A binder for this helix-turn-helix transcriptional regulator from Bradyrhizobium has to match a chemically mixed surface. Leucines, valines and a phenylalanine offer nonpolar patches to cover, but among them lie charged side chains and exposed backbone groups, which give up water readily only if they get a polar partner in return.

Target sequence: MSAVAAAHLNAALDHVAARFWDPKLSVAAVAREVGISPRYLQRLLVTTGPSFTARVTELRLQRALTLLTGPCDNKRTISDIALEAGFTDISHFNRLFRSRFGDTPRGVRGPG

Starting minibinder: MSRERRREELKREVERLLEEIKEAVKNDDPEKAEEAYTKLVTLYYKYPDNEEIKELVEEPIAYLIEMARRRRRRKR

A model of the two together, with the target as the first chain:
């Protein structure tokens, strides 16, 4: 990968890492911030790893995992955690989480 | 310029973070485990073509889950 392509990729990944919690985050918005076309950004992502959507979903799922297993008490609902991580469809979040980690969010946190 | 040197530096950082996670889980320290795991996920995310990091981010997930479950059992 060229030095220019690497710089564009790194800038895009930095923007995603800062904003994955925002459910409105989009490949178009990230591309605009970096100064490249959305099509070029998607090609760049696919040739170096997962798609834009897959990368964002992974960050959101990993954030949800750390919130569920972290030191905070259980005052937040599963729905609150999903929203905090950037998900808007709680049923979809539950399916994705179970598929990714092998157990439901409630199962990981435990009863109550 | 040395891609090999950069990959070696990343490997050492990943191994260090894995040891920090294991130690934090051993000591039942969820704050330190979360801190170290978050750093590991960030490295995985930023270097997606590094297969070593990709596989190593999976290793501590079961440890984190078990640590959380141990805390809940102790509240009985």

Nothing here has been tested at the bench: the structures and all effects on binding are a model's predictions. The binder has 76 residues and meets the target with its second and third helices. Each variant edits the best binder so far, called the incumbent, and is compared with it.

The first variant is E58V+R71Q+R72Q. The binder's Glu58 forms a salt bridge with target Arg100, while its Arg71 and Arg72 hydrogen-bond to target backbone, the former at Thr69 and Gly70, the latter at Arg109. The predicted consequence for complex formation is a large loss. No reliable binding mode emerges. Giving up several polar links at once is a plausible cause, though their shares cannot be separated.

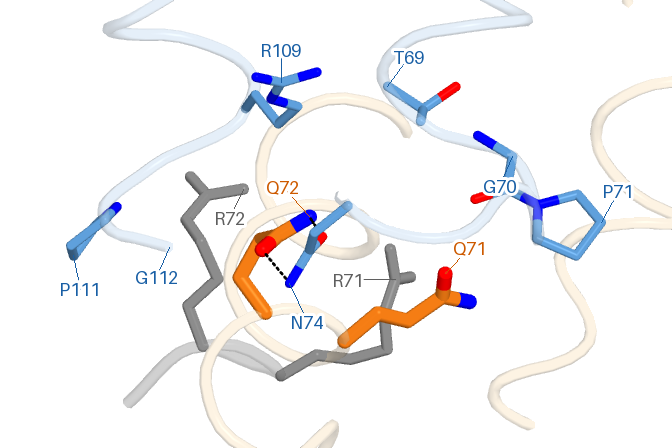
R71Q and R72Q near target Thr69, Gly70 and Arg109, with old side chains gray, new ones orange and target residues blue. Each close-up shows one of several predicted models, with close polar atoms joined by dashes; the text follows the consensus of the predictions, so the two can differ.

In Y44K+P48K+L64N, the binder's Tyr44 starts out against target Glu58, its Pro48 grazes target Thr48, Pro50 and Arg55, and its Leu64 rests on target Thr69. The computed binding outlook is strongly negative. The model cannot place this binder with confidence, perhaps because two packing side chains and a loop-stiffening proline all give way to flexible polar residues.

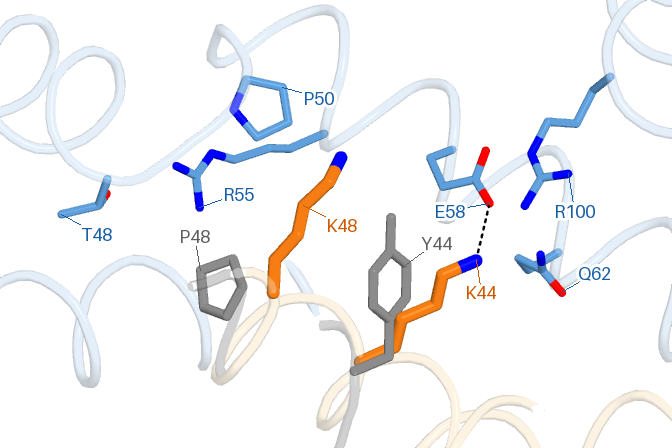
Y44K and P48K beside target Pro50, Arg55 and Glu58.

K46L+A68L+R69Y replaces a lysine paired with target Asp14, an alanine touching target Thr69, and an arginine linked to target Asp103 and the backbone of Gly107. Following these edits, the complex is predicted to be far less stable. Its geometry is left uncertain. Both target aspartates lose their positive partners and leucine may crowd the alanine's spot, but no single edit can be blamed.

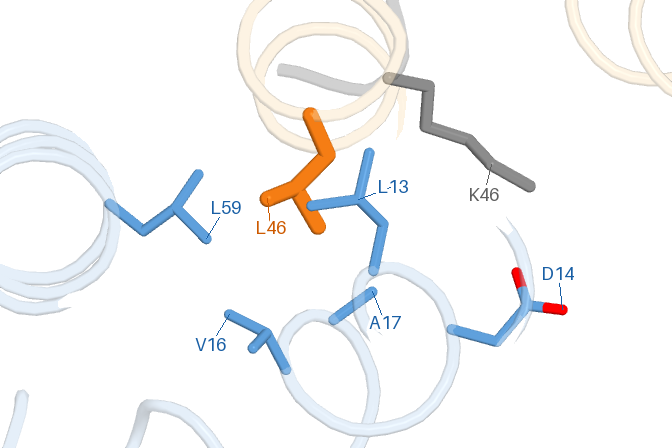
K46L among target Leu13, Asp14, Val16 and Ala17.

K46R changes only the lysine that forms the salt bridge with target Asp14. The model suggests that this leaves affinity higher than before. Arg46 keeps the bridge and also packs against target Leu13, although the binder's Glu34 loses its pairing with target Arg63. Arginine's longer reach and flat guanidinium group probably let it cover more surface while still serving the acid. This variant becomes the incumbent.

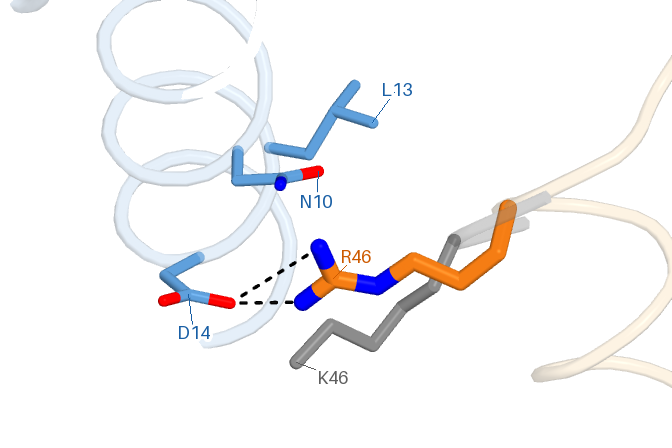
K46R with target Asn10, Leu13 and Asp14.

V57L enlarges a valine in the third helix that has no lasting contact with the target. For complex formation, the predicted result is a large loss. Leu57 only brushes target Arg100, and the binder's Leu64 firms up against target Thr69. These small changes do not explain the drop.

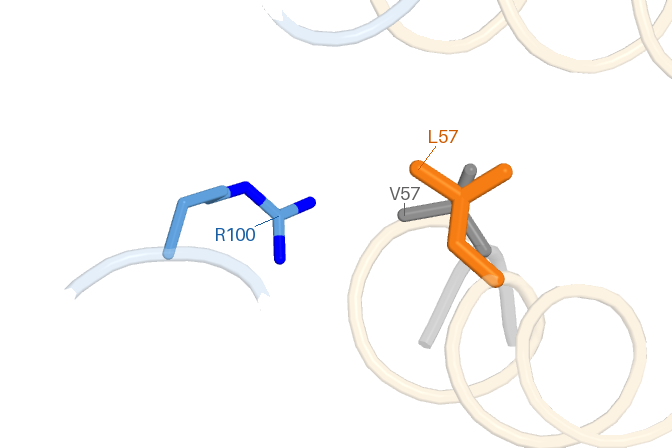
V57L next to target Arg100.

I65V trims one carbon from an isoleucine that leans on target Val108. Its binding outlook is likely negative, according to the model. Val65 still reaches the same partner, so the shorter side chain presumably fills this nonpolar patch less snugly.

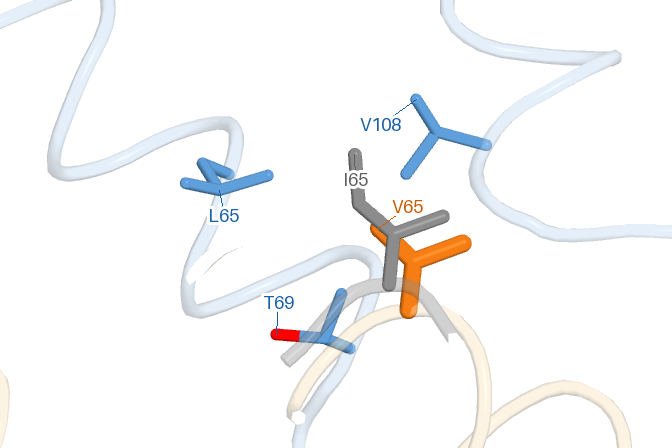
I65V facing target Leu65, Thr69 and Val108.

E31I+R46Q+L64A alters the binder's Glu31, which lies against target Pro71, its Arg46, which engages target Leu13 and Asp14, and its Leu64, now only lightly touching target Thr69. With these edits the modelled complex is much less stable. No dependable pose is found. Glutamine cannot supply a countercharge for the aspartate, a reasonable suspect, though the other edits may contribute.

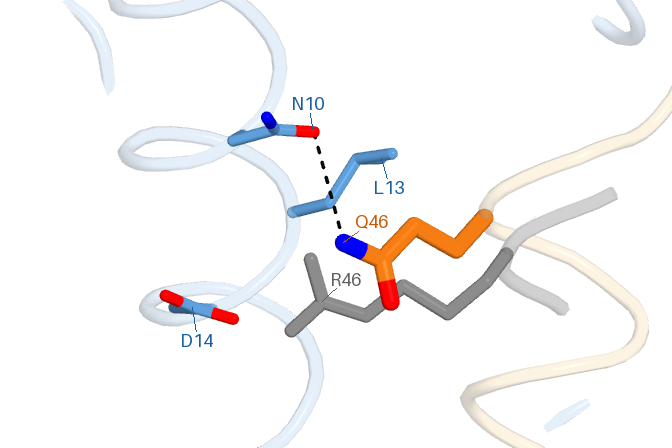
R46Q near target Asn10, Leu13 and Asp14.

R46M on its own swaps the arginine that meets target Leu13 and Asp14 for a long, uncharged side chain. The model puts affinity far lower than before and settles on no clear binding mode. Methionine could pack against a leucine but cannot form a salt bridge. Since lysine and arginine both support a complex, while every variant with a neutral residue here fares badly, positive charge appears to be what position 46 needs.

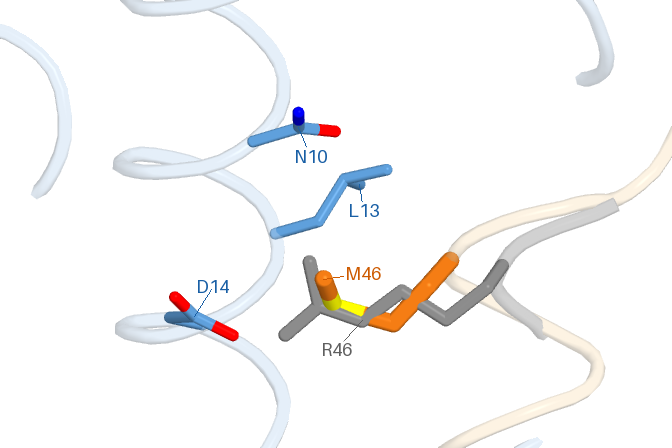
R46M alongside target Asn10, Leu13 and Asp14.

Next is Y45Q+D49S+R71T. The binder's Tyr45 packs on target Leu13, Val16 and Leu59 and hydrogen-bonds to the backbone of that Leu13. Its Asp49 skims target Thr48 and Gly49, and its Arg71 bonds to target backbone at Thr69 and Gly70. The computed effect on complex formation is a heavy loss. Gln45 keeps target Leu59 but trades its other partners for target Arg55, Ser49 remains marginal, and Thr71 makes no lasting contact. The binder's Tyr44 also leaves target Glu58. Removing the ring from its nonpolar patch may matter, but so may the lost backbone bonds of Arg71.

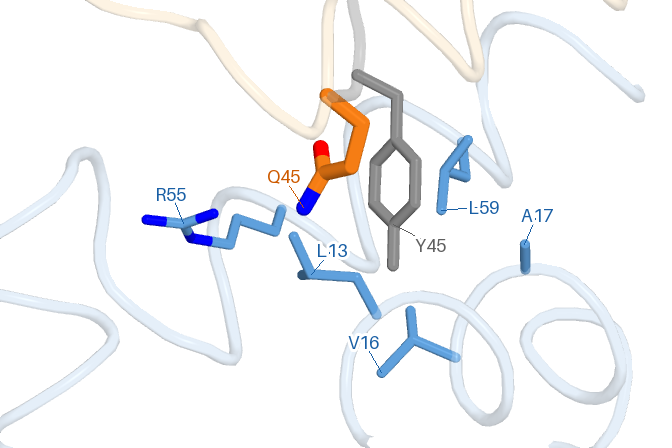
Y45Q amid target Leu13, Val16, Arg55 and Leu59.

In E34A+T38P+K54R, the binder's original Glu34 packs on target Thr66, its Thr38 just reaches that residue, and its Lys54 has no regular partner. The predicted binding outlook is sharply negative, and the binder cannot be confidently placed. Proline is the natural suspect: it lacks the backbone NH that a helix needs, and here it falls in the middle of one that faces the target.

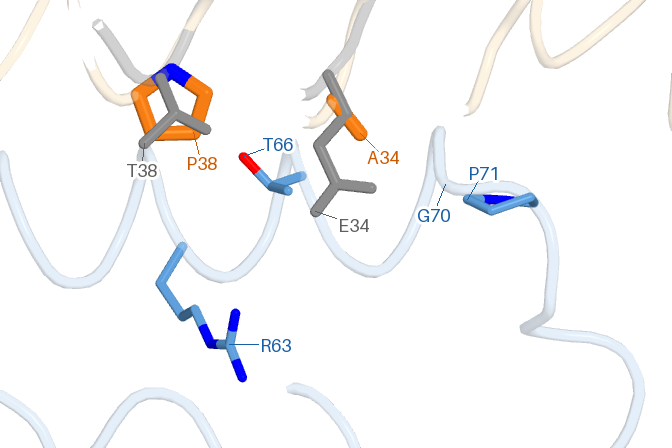
E34A and T38P opposite target Arg63, Thr66 and Pro71.

V14G+E31K+R76Q edits the binder's Glu31, which contacts target Pro71, along with its Val14 and terminal Arg76, neither of which steadily touches the target. Following these edits, the complex is predicted to be more stable. Gln76 hydrogen-bonds to the backbone of target Gly112, while Gly14 and Lys31 have no steady target contact. Elsewhere, the binder's Glu34 regains target Arg63 and its Leu64 packs on target Thr69. The gain could come from the new bond or from subtle reseating. All three edits pass into the incumbent.

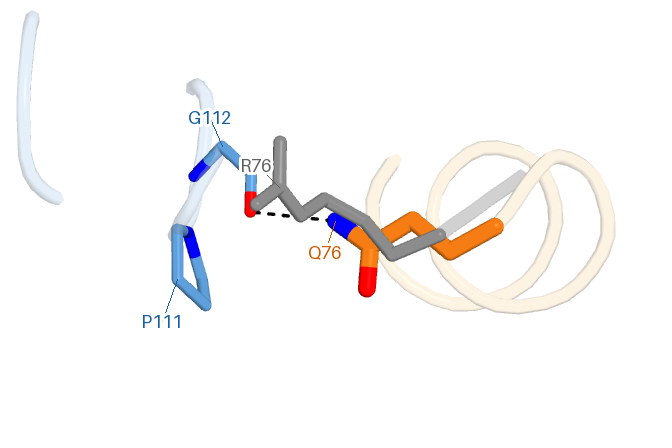
R76Q by target Pro111 and Gly112.

R72A removes a side chain that packs against target Arg109, despite their like charges, and hydrogen-bonds to the target backbone there and at Leu68. The model suggests that affinity ends up far lower than before. Ala72 still touches target Arg109, but the bonds are gone and the binder shifts. Its Pro30 leaves target Pro71 and its Tyr37 loses its bond to target Gln62 and its packing on target Leu65, while new contacts form with target Arg55, Leu59 and Arg63. In this incumbent, the arginine seems to help hold the pose.

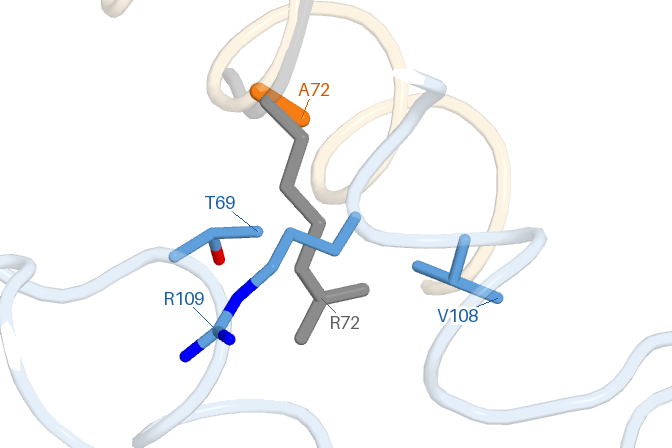
R72A near target Thr69, Val108 and Arg109, with the old binder laid onto the new pose.

E34A+Y45H+D49T changes the glutamate that meets target Arg63 and Thr66, the tyrosine seated on target Leu13, Val16 and Leu59, and the aspartate skimming target Thr48 and Gly49. The predicted consequence for complex formation is a gain. His45 preserves the tyrosine's packing and its bond to the backbone of target Leu13, Ala34 gives up the salt bridge, and Thr49 stays peripheral. Histidine offers a flat ring with a hydrogen-bond donor, which may be why it sits here as glutamine did not, though credit for the gain cannot be assigned. E34A alone is also now an unlikely explanation for the loss seen with T38P. This variant is the new incumbent.

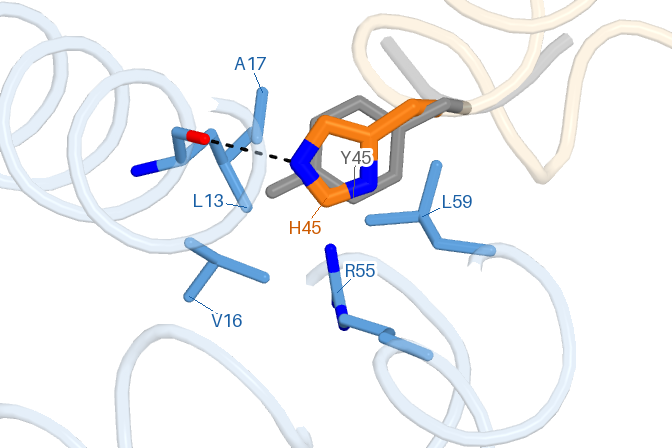
Y45H with target Leu13, Val16, Arg55 and Leu59.

V57L is now made in this background, where the valine lightly touches target Gln62. The computed binding outlook is neutral, and the incumbent stays. Leu57 grazes target Glu58, Gln62 and Arg100, while the binder's Ile65 loses its packing on target Leu65. Leucine finds no firm contact in either background, and why it was costly only earlier is unclear.

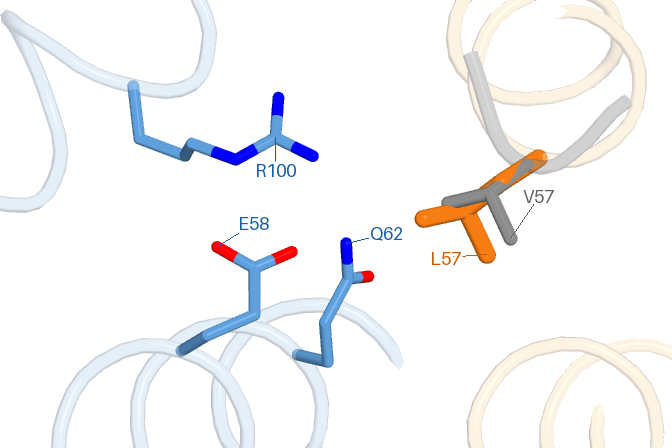
V57L near target Glu58, Gln62 and Arg100.

R69K exchanges the arginine that pairs with target Asp103 and bonds to the backbone of target Gly107. Afterwards the modelled complex is about equally stable, so the edit is not kept. Lys69 retains the salt bridge and packs on target Val108, which may offset the lost backbone bond.

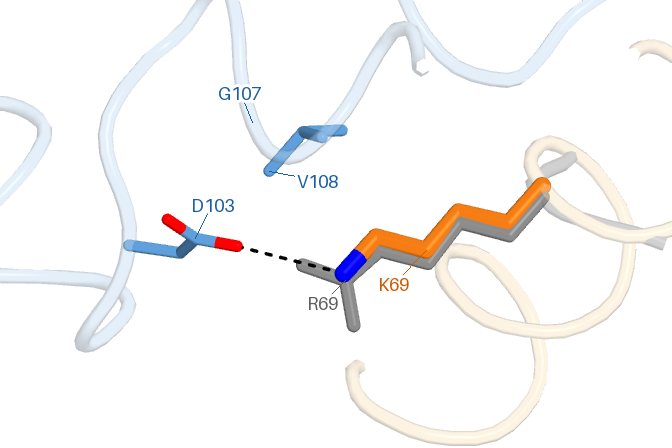
R69K beside target Asp103, Gly107 and Val108.

R69Y+R72N+Q76N replaces that same arginine, the arginine bonded to the backbone of target Arg109, and a glutamine that now only brushes target Pro111. The model leaves affinity roughly where it was, and the incumbent stands. Tyr69 hydrogen-bonds to target Asp103, Asn72 bonds to target backbone at Val108 and Arg109, and Asn76 has no steady partner. Neutral donors can apparently stand in for these arginines, which suggests that R69Y was not the main problem when combined with K46L and A68L.

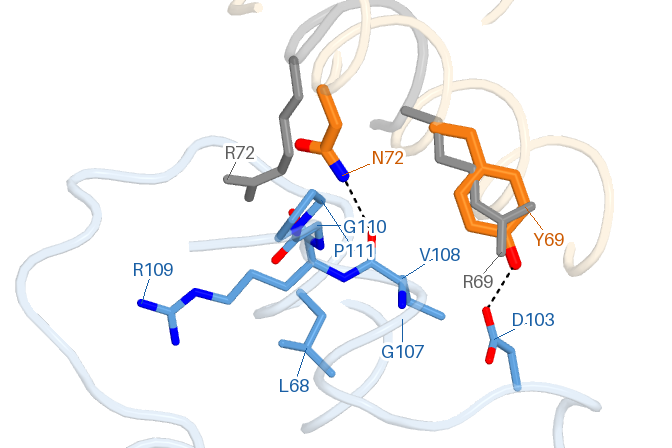
R69Y and R72N with target Asp103, Val108 and Arg109.

R72A is applied to the current incumbent, whose Arg72 packs on target Arg109 and bonds to its backbone. The prediction for complex formation is essentially no difference, and arginine is retained. Ala72 rests on target Gly110, and the binder's Tyr37 loses contact with target Thr66. The intervening edits may have made the pose less dependent on this arginine, a reminder that an edit's effect can change with its background.

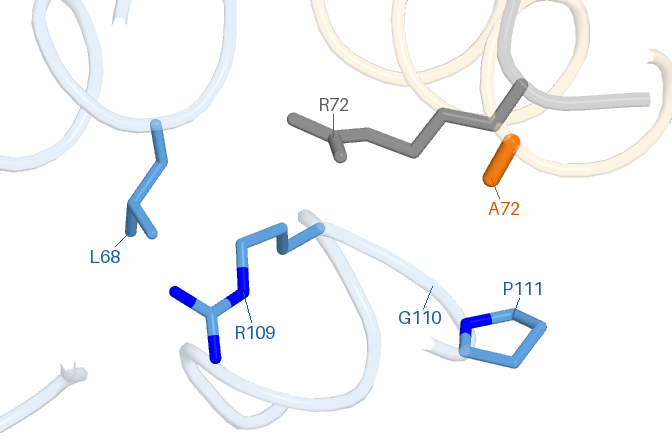
R72A close to target Arg109, Gly110 and Pro111.

Y37Q replaces a tyrosine that hydrogen-bonds to target Gln62 and packs on target Gln62, Leu65 and Thr66. The predicted binding outlook is neutral, leaving the incumbent unchanged. Gln37 keeps the hydrogen bond without the packing, so the ring seems dispensable here, at least while that bond survives.

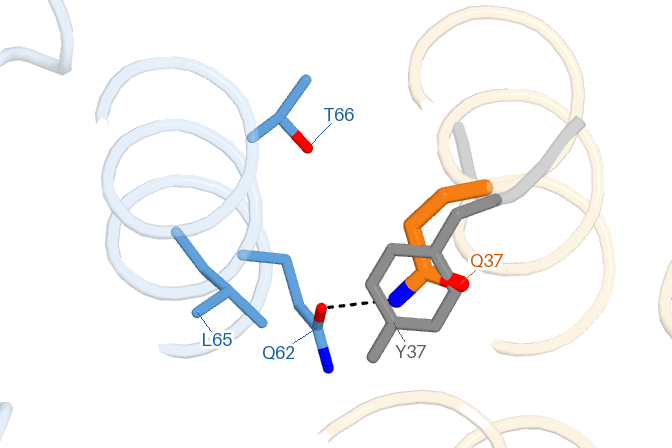
Y37Q facing target Gln62, Leu65 and Thr66.

The best design overall carries V14G+E31K+E34A+Y45H+K46R+D49T+R76Q. It is predicted to bind far better than the starting binder, with a confidently modelled interface.

Final sequence: MSRERRREELKREGERLLEEIKEAVKNDDPKKAAEAYTKLVTLYHRYPTNEEIKELVEEPIAYLIEMARRRRRRKQ

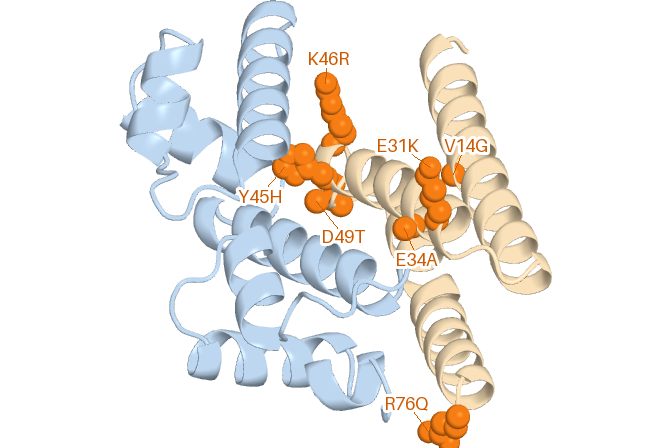
The whole final complex, with the target pale blue, the binder pale orange and side chains that differ from the start as orange spheres.

For this target, the predictions most clearly favor a positive charge at binder position 46, preferably arginine, facing target Asp14. Beside it, they favor a ring that can donate a hydrogen bond at position 45, histidine or tyrosine, covering target Leu13, Val16 and Leu59. At position 65, isoleucine is preferred to valine against target Val108. The binder's Tyr44, Glu58 and Leu64 are sensible to keep, although they were changed only alongside other residues. Its Pro30, Val41 and Ile61 provide packing that no variant tests.

Other positions appear more tolerant. Hydrogen-bond donors suffice at 37, toward target Gln62, and at 69, toward target Asp103, while arginine at 72 matters in one background and little in another. The predictions argue against a neutral residue at 46, a smaller one at 65 and extra bulk at 57, and, less directly, against proline within the second helix or stripping away several salt bridges and backbone bonds together.